User: The target is a TrkA-C domain-containing protein from Prevotellaceae.

Target sequence: MSSSWFIVLGEMSVLFICLYWYLQHNHERKFAVVIEHDSIEGLTLGKVEELISRRFVVREIRLADSSNCIVHPDDDTVLHHGDHLLIQARPHEIEPIIAFLGQRENTTK

Starting antibody Fv, numbered sequentially along its heavy (H:) and light (L:) chains: VH: QVQLQQPGAELVKPGASVRLSCKASGYTFTSYWMYWVRQRPGQGLQSIGGINPRTGATNFNERFKTKATLTVDKSSSIAYLQLNSLTSEDSAVYYCTRVGTPETPGALDYWGQGTLVTVSA VL: DIQMTQTTSSLSASLGDRVTISCRASQDVINFLNWYQQKPDGTVKLLIYYSTNLASGVSSRFSGSGSGTDYSLTIKNLEQEDIATYFCQQNFRNTRTFGGGTKLEIK

This is the structural model for those sequences.
């Protein structure tokens, strides 16, 4: 009567493997971008979010002019060339976001 | 009234350099990137690059990185494009134009009338 | 670099017609697509920005549409002043690129 137990465990393992791959595929990643594209100068964060039409969150901004850091910036925050943004997005969104905003910082974090 | 004023023409010899000017008026010069676009005879528009007048930062089309130098004079509200080692392939109309962010995000919203550069022996 | 293609290089139409000019990007430009008019004297002006937005002072006879890689400019009720070359241009990537242009003539 214990052979039914092994079938249930086998099915549960498959479900966990599928869930693991789903979560890894859709897991949001944190990455940093330096604002370098001339299209951005003077836009608000909210306007950038509206225009790019991608799902992402800006966690932090390190301002180029003052080196001050804004945590959880408001949508009214104005962006300038040289600002550093810490962004959280899904893997498939990362390239379009980088392409429009500027250059990814190549740091190990 | 936003205006970008450029001289109408420049005649130069092969191998020489030329510096083209773009006088901006009617807006805060340092708040908008200035961009440069080339049009060779009978051809379309080709991006050269732009400059942030506030910081002096530049963005270049790779093809022009060694051919062109961009500068500004903040006090006079003038942007400059210098072209080096001119050849007949550089004969074209050169436009200055403003990046219209934030009003028209990333679009080139005002254009100069262009300077015709003729490279001839 | 993103290649911008306007397959129609020349177009002839009558006064009062509606015309549509097409532009294709080599990759998704996420509506960062602008339209410019170059008059025969070389004067250039912005018509449409961000795919569909009419620039200030531009006639409502002009409209833009499209998404992804395929974009269009529509001109209604053609007038003599519409004789020009029309360029699309992407600003999604920092290296801006233009289409080859579509020359519009009124017959």

Model: Every structure and effect described here is a computed prediction, not a measurement.

User: What do H:R54F and L:N94T do? H:R54 forms a salt bridge with the target's E41, and L:N94 hydrogen-bonds to its H37 and D38.

Model: The predicted effect is strongly negative. No reliable binding arrangement emerges, so the new contacts are unknown. Phenylalanine cannot form the salt bridge, a plausible cost, but either substitution could be responsible.

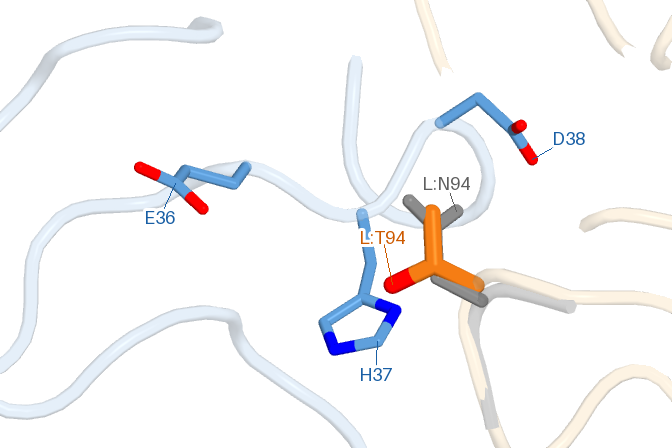
L:N94T is laid onto the parent's pose near E36, H37 and D38, with the old side chain gray, the new one orange and target residues blue. Only one of the repeated predictions is pictured each time, with dashes for its possible hydrogen bonds; the text goes by what most predictions agree on, which may be fewer bonds.

User: How about H:N52L with H:V99Q? H:N52 only grazes E41 and H81, and H:V99 grazes D38.

Model: This candidate has a negative predicted effect. H:L52 rests against E41 and H:Q99 hydrogen-bonds to D38, but light-chain contacts with L51, F100 and H37 disappear. The local gains may come at the expense of the light chain's fit.

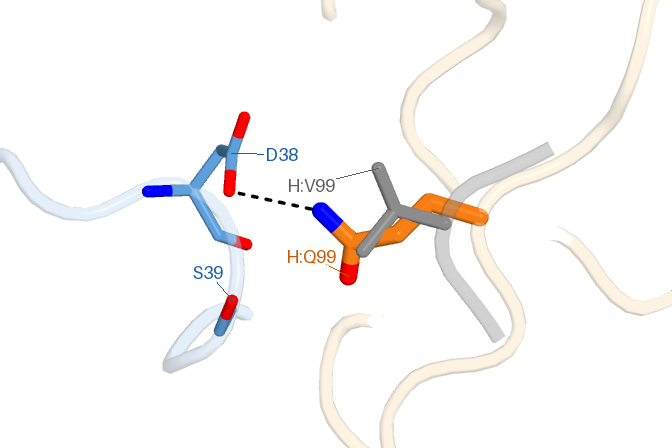
H:V99Q is shown with the target's D38 and S39.

User: And L:R93S with L:N94D? L:R93 pairs with E95, while L:N94 bonds to H37 and the D38 backbone.

Model: The predicted effect is negative, and large. L:S93 gives up the salt bridge, and L:D94, though still bonded to H37, puts a negative charge beside D38. Lost attraction and added repulsion probably both count.

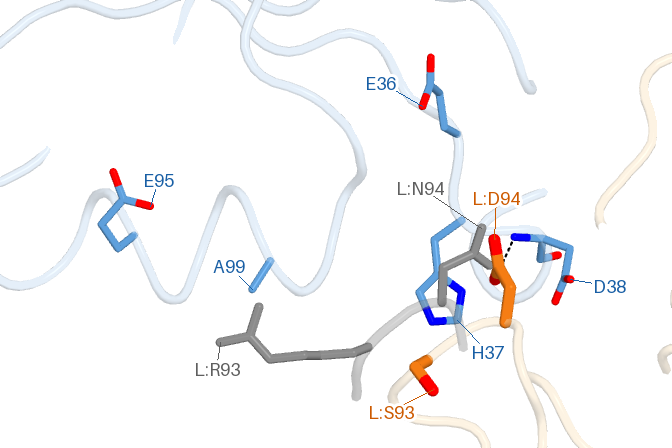
L:R93S and L:N94D appear with H37, D38 and E95.

User: What if H:N52L is paired with L:I30E? H:N52 skims E41 and H81, and L:I30 skims L51, I52 and the target's R54.

Model: Here the predicted effect is positive, and this becomes the parent sequence. H:L52 lies against E41 and H81, H:A57 reaches H81, and L:E30 has no lasting contact. Leucine may fill the space better, and glutamate may suit the nearby positive charge. Since H:N52L also appears in an unfavorable candidate, it cannot take sole credit.

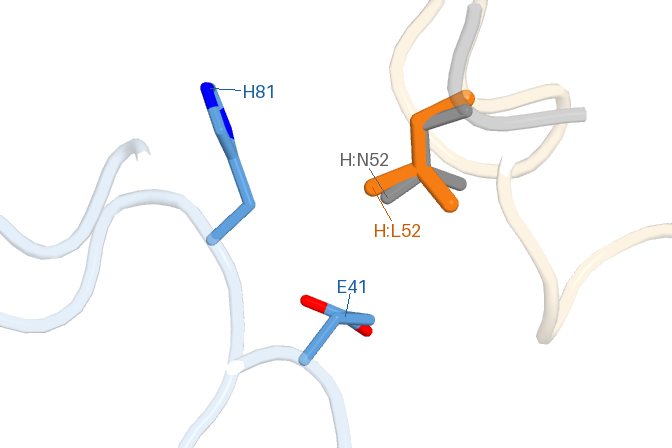
H:N52L is drawn beside E41 and H81.

User: What about H:W33F and H:P102Q? H:W33 sits against D38 and E41, and H:P102 against G42.

Model: The pair has a positive predicted effect, and both substitutions join the parent sequence. H:F33 keeps those contacts and adds H81. H:Q102 extends along L43, T44 and K47, hydrogen-bonding to both the side chain and backbone of T44. Its long, polar side chain seems well suited to this loop, though the smaller ring may contribute too.

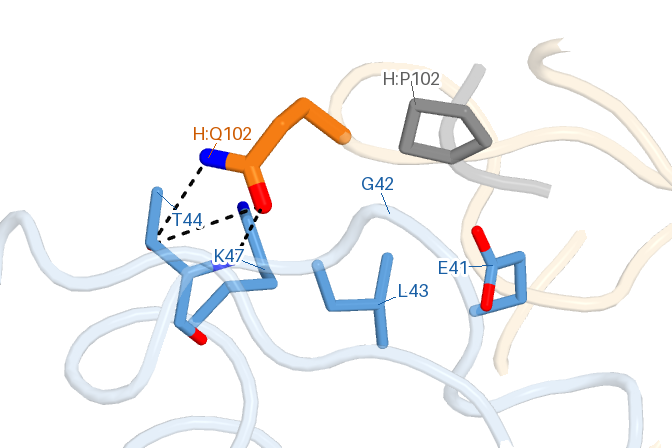
H:P102Q is shown with G42, L43, T44 and K47.

User: What happens with H:F33Y and L:F32V? H:F33 contacts D38, E41 and H81, and L:F32 contacts L51 and F100.

Model: The predicted effect is neutral, so the parent sequence stays. H:Y33 retains D38 and E41, while L:V32 loses steady contact with the target. The light-chain ring may be dispensable, unless the two changes offset each other.

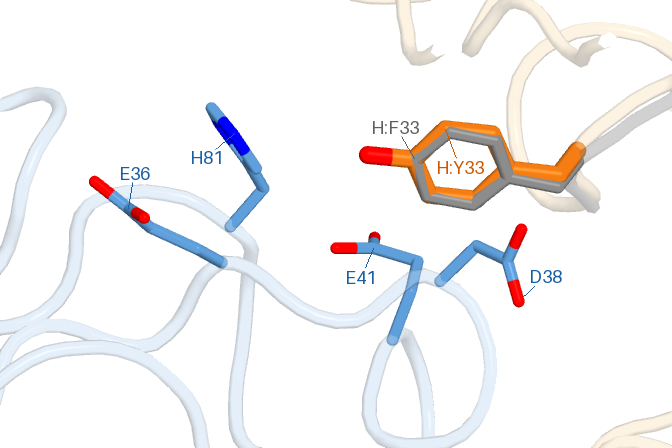
H:F33Y appears among D38, E41 and H81.

User: How do H:P105V and H:G106R fare? H:P105 nestles against L43, K47 and L51, and H:G106 just brushes S39.

Model: Their predicted effect is sharply negative. H:R106 makes a salt bridge with D38 and several other contacts, but the antibody shifts on the target. H:V105 keeps only L51, and H:F33 loses D38 and H81. Arginine may need more room than a glycine site offers.

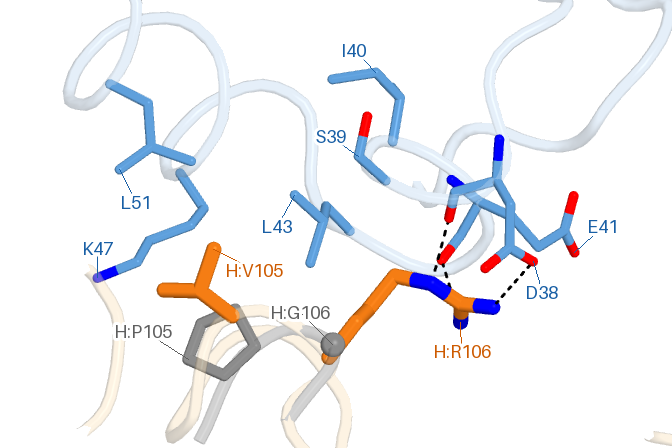
H:P105V and H:G106R are shown near D38, S39, E41 and L51, with the old binder laid onto the new pose.

User: And H:V99Y with L:F32W? H:V99 has only marginal contact with D38 and S39, while L:F32 leans on L51 and F100.

Model: The predicted effect is negative. H:Y99 presses against D38 and S39, and L:W32 trades L51 for S39. A salt bridge that L:E30 makes with the target's R54 in the parent is lost. Two larger rings may crowd the area around S39.

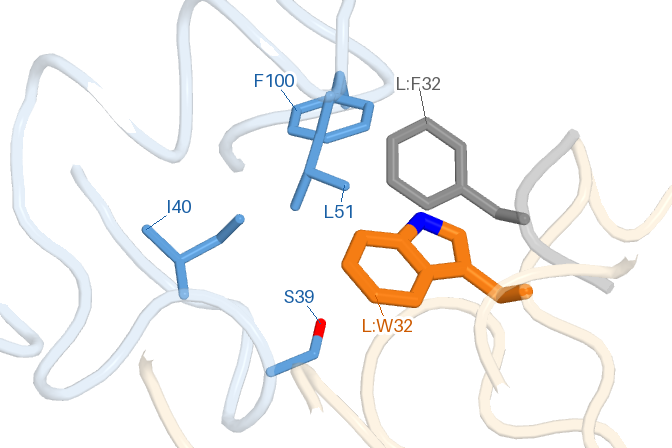
L:F32W is drawn with S39, L51 and F100.

User: What comes of H:A57R and H:N59E? H:A57 lies at the edge of H81, and H:N59 hydrogen-bonds to D38.

Model: A large negative effect is predicted. H:R57 gains a salt bridge with D38, but H:E59 replaces a hydrogen bond with a like charge beside that same aspartate. As with L:N94D, an acid near D38 is a likely liability.

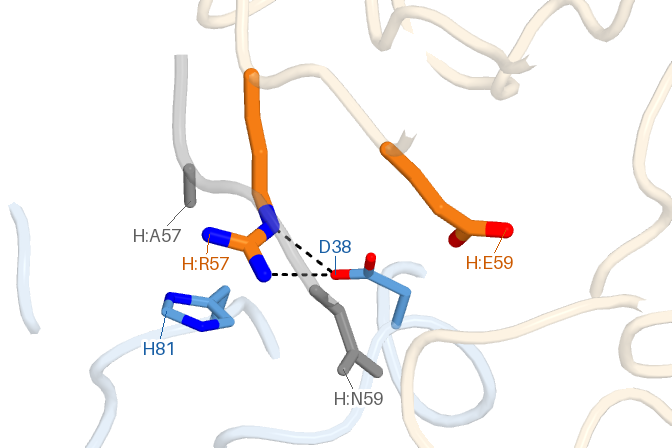
H:A57R and H:N59E appear with D38 and H81.

User: What about H:F33V and L:Y50D? H:F33 covers D38, E41 and H81, and L:Y50 rests on L51 and bonds to its backbone.

Model: The predicted effect is strongly negative, with no dependable placement of the antibody. Removing both rings probably takes support from two sides of the site, though their shares cannot be separated.

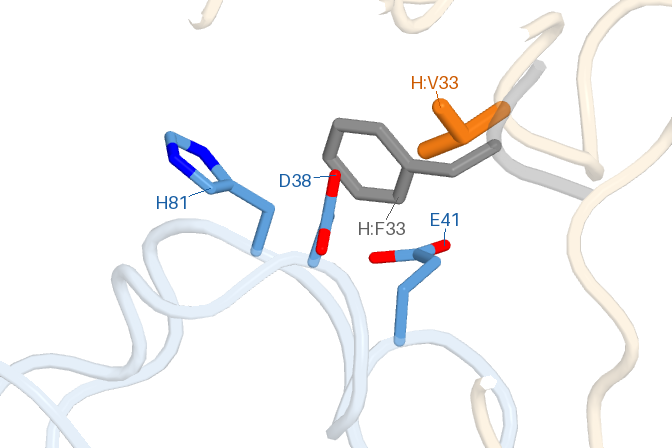
H:F33V is shown with D38, E41 and H81.

User: How about H:L52I with L:R93K? H:L52 touches E41, while L:R93 touches A99 and bonds to H37 through its backbone.

Model: For this candidate the predicted effect is heavily negative. H:I52 contacts H81 instead of E41, and L:K93 keeps the arginine's contacts. Other residues lose their hold on H81, L43 and L51, but the contacts do not explain so large a drop.

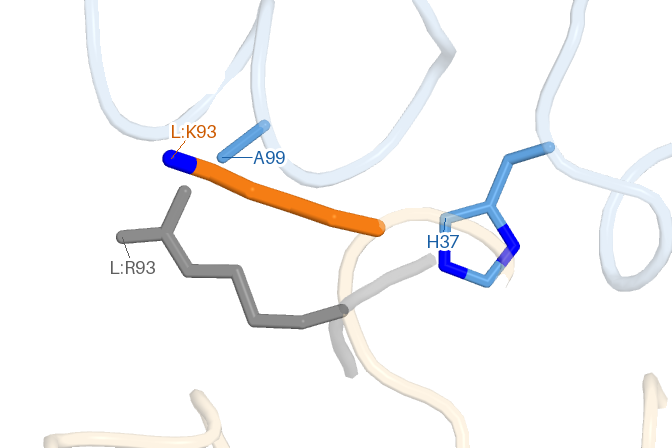
L:R93K is drawn beside H37 and A99.

User: What do H:T101I and L:F32Y do? H:T101 lies against G42, and L:F32 against L51 and F100.

Model: They have a negative predicted effect. H:I101 adds L43, and L:Y32 adds a hydrogen bond to the L51 backbone, yet H:Q102 loses L43. Isoleucine may displace its neighbor, although that is uncertain.

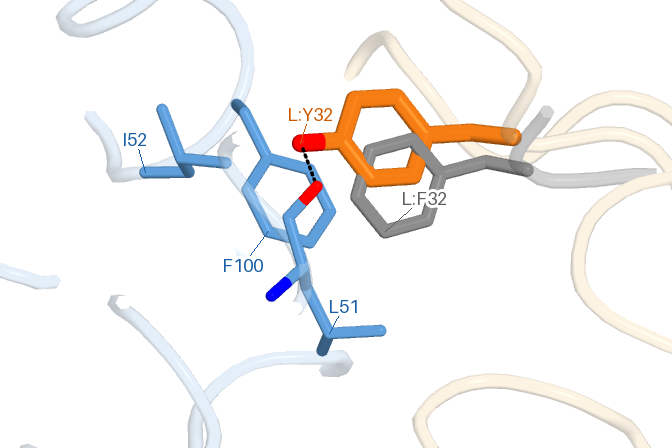
L:F32Y appears with L51, I52 and F100.

User: And H:P105L with L:F92R? H:P105 meets L43, K47 and L51, while L:F92 rests on F100 and bonds to H37 through its backbone.

Model: The predicted effect comes out negative. H:L105 loses L43, and H:Q102 loses a hydrogen bond and packing at T44, suggesting that proline helps shape this loop. L:R92 keeps the old contacts but brings a positive charge near the target's R54.

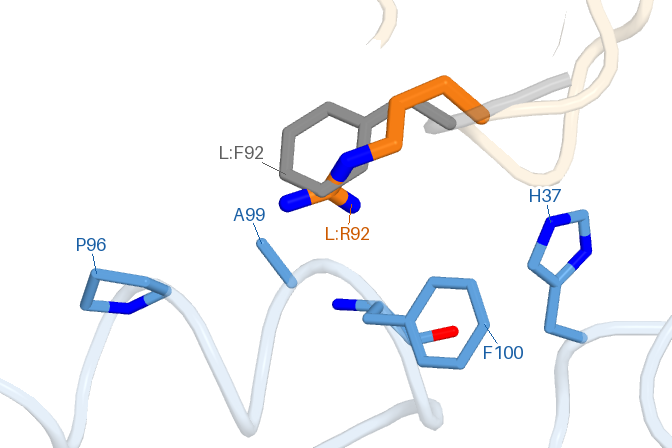
L:F92R is shown with H37, P96, A99 and F100.

User: What happens with L:N94L and L:T95P? In this parent, L:N94 hardly reaches H37, and L:T95 has no regular target contact.

Model: The predicted effect is positive, and both are carried into the parent sequence. L:L94 settles against H37, while L:P95 stays off the target. L:R93 regains its salt bridge with E95, and L:E30 hydrogen-bonds to S53. Proline may steady the loop and position the leucine, but neither is tested alone.

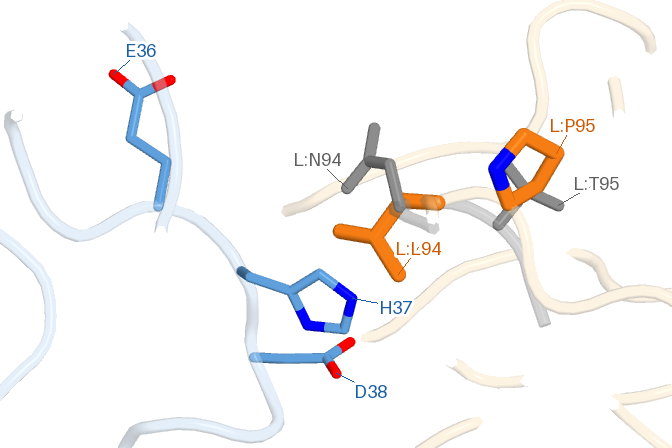
L:N94L and L:T95P are drawn near E36, H37 and D38.

User: What about H:L52I with L:R93V? H:L52 contacts E41, and L:R93 pairs with E95 and touches A99.

Model: A negative effect is predicted. H:I52 keeps E41, but L:V93 cannot form the salt bridge, and hydrogen bonds to H80 and S53 vanish elsewhere. Losing arginine is a plausible cause, though H:L52I is also common to two unfavorable candidates.

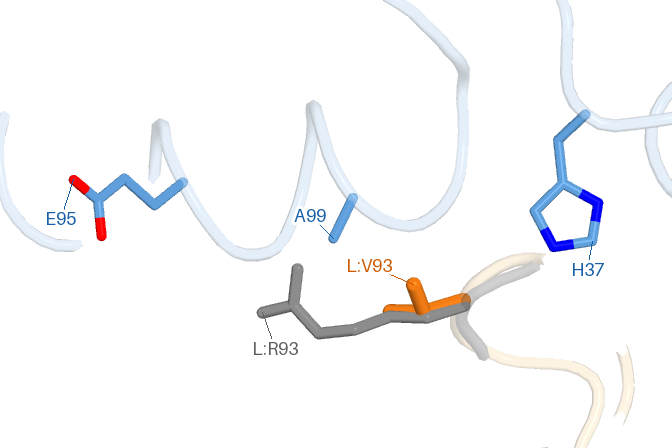
L:R93V appears with H37, E95 and A99.

User: How do H:F33I and L:L94F fare? H:F33 lies against D38, E41 and H81, and L:L94 against H37.

Model: The predicted effect is negative by a wide margin. H:I33 no longer reaches H81, and L:F94 only brushes H37 and D38. Together with H:F33V, this suggests that H:33 prefers a flat ring, while phenylalanine may fit poorly at L:94.

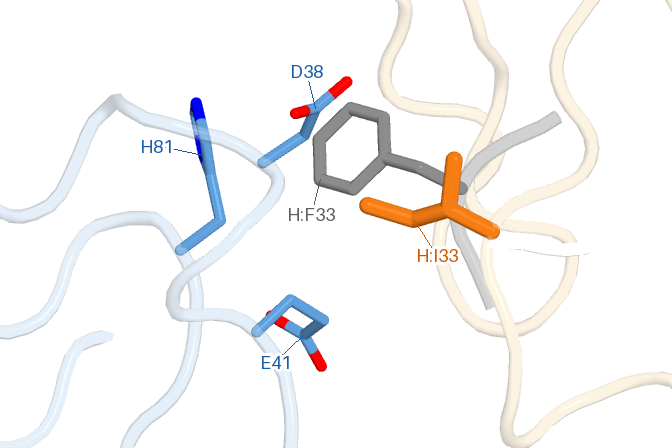
H:F33I is shown among D38, E41 and H81.

User: Which design is best overall, and what does this target want from a binder?

Model: The best carries H:W33F, H:N52L, H:P102Q, L:I30E, L:N94L and L:T95P. Their combined predicted effect is strongly positive, and the interface is modelled with confidence.

Final sequence: VH: QVQLQQPGAELVKPGASVRLSCKASGYTFTSYFMYWVRQRPGQGLQSIGGILPRTGATNFNERFKTKATLTVDKSSSIAYLQLNSLTSEDSAVYYCTRVGTQETPGALDYWGQGTLVTVSA VL: DIQMTQTTSSLSASLGDRVTISCRASQDVENFLNWYQQKPDGTVKLLIYYSTNLASGVSSRFSGSGSGTDYSLTIKNLEQEDIATYFCQQNFRLPRTFGGGTKLEIK

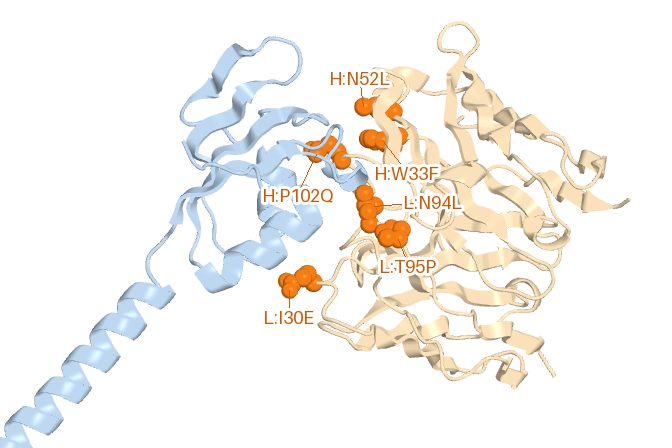
The final complex shows the target in pale blue and the binder in pale orange, with side chains that differ from the start as orange spheres.

Because substitutions come in pairs, preferences at single positions are inferences. The predictions favor arginines facing the target's acids: H:R54 at E41, L:R96 at D38 and L:R93 at E95. Polar side chains suit other sites, with H:Q102 at T44, H:N59 at D38, L:N91 at S39, and L:E30 at the target's S53 and R54.

They also favor an aromatic ring at H:33 over D38, E41 and H81, and leucines at H:52 and L:94, the latter beside L:P95. H:P105, L:Y50 and L:F92 cover the hydrophobic surface around L43, L51 and F100, where L:F32 seems less essential.

The predictions disfavor acids beside D38, a positive charge near the target's R54, valine or isoleucine at H:33, and added bulk at H:99, H:106 or L:32. Extra contacts alone are a poor guide, since several candidates gain them while loosening the rest of the modelled interface.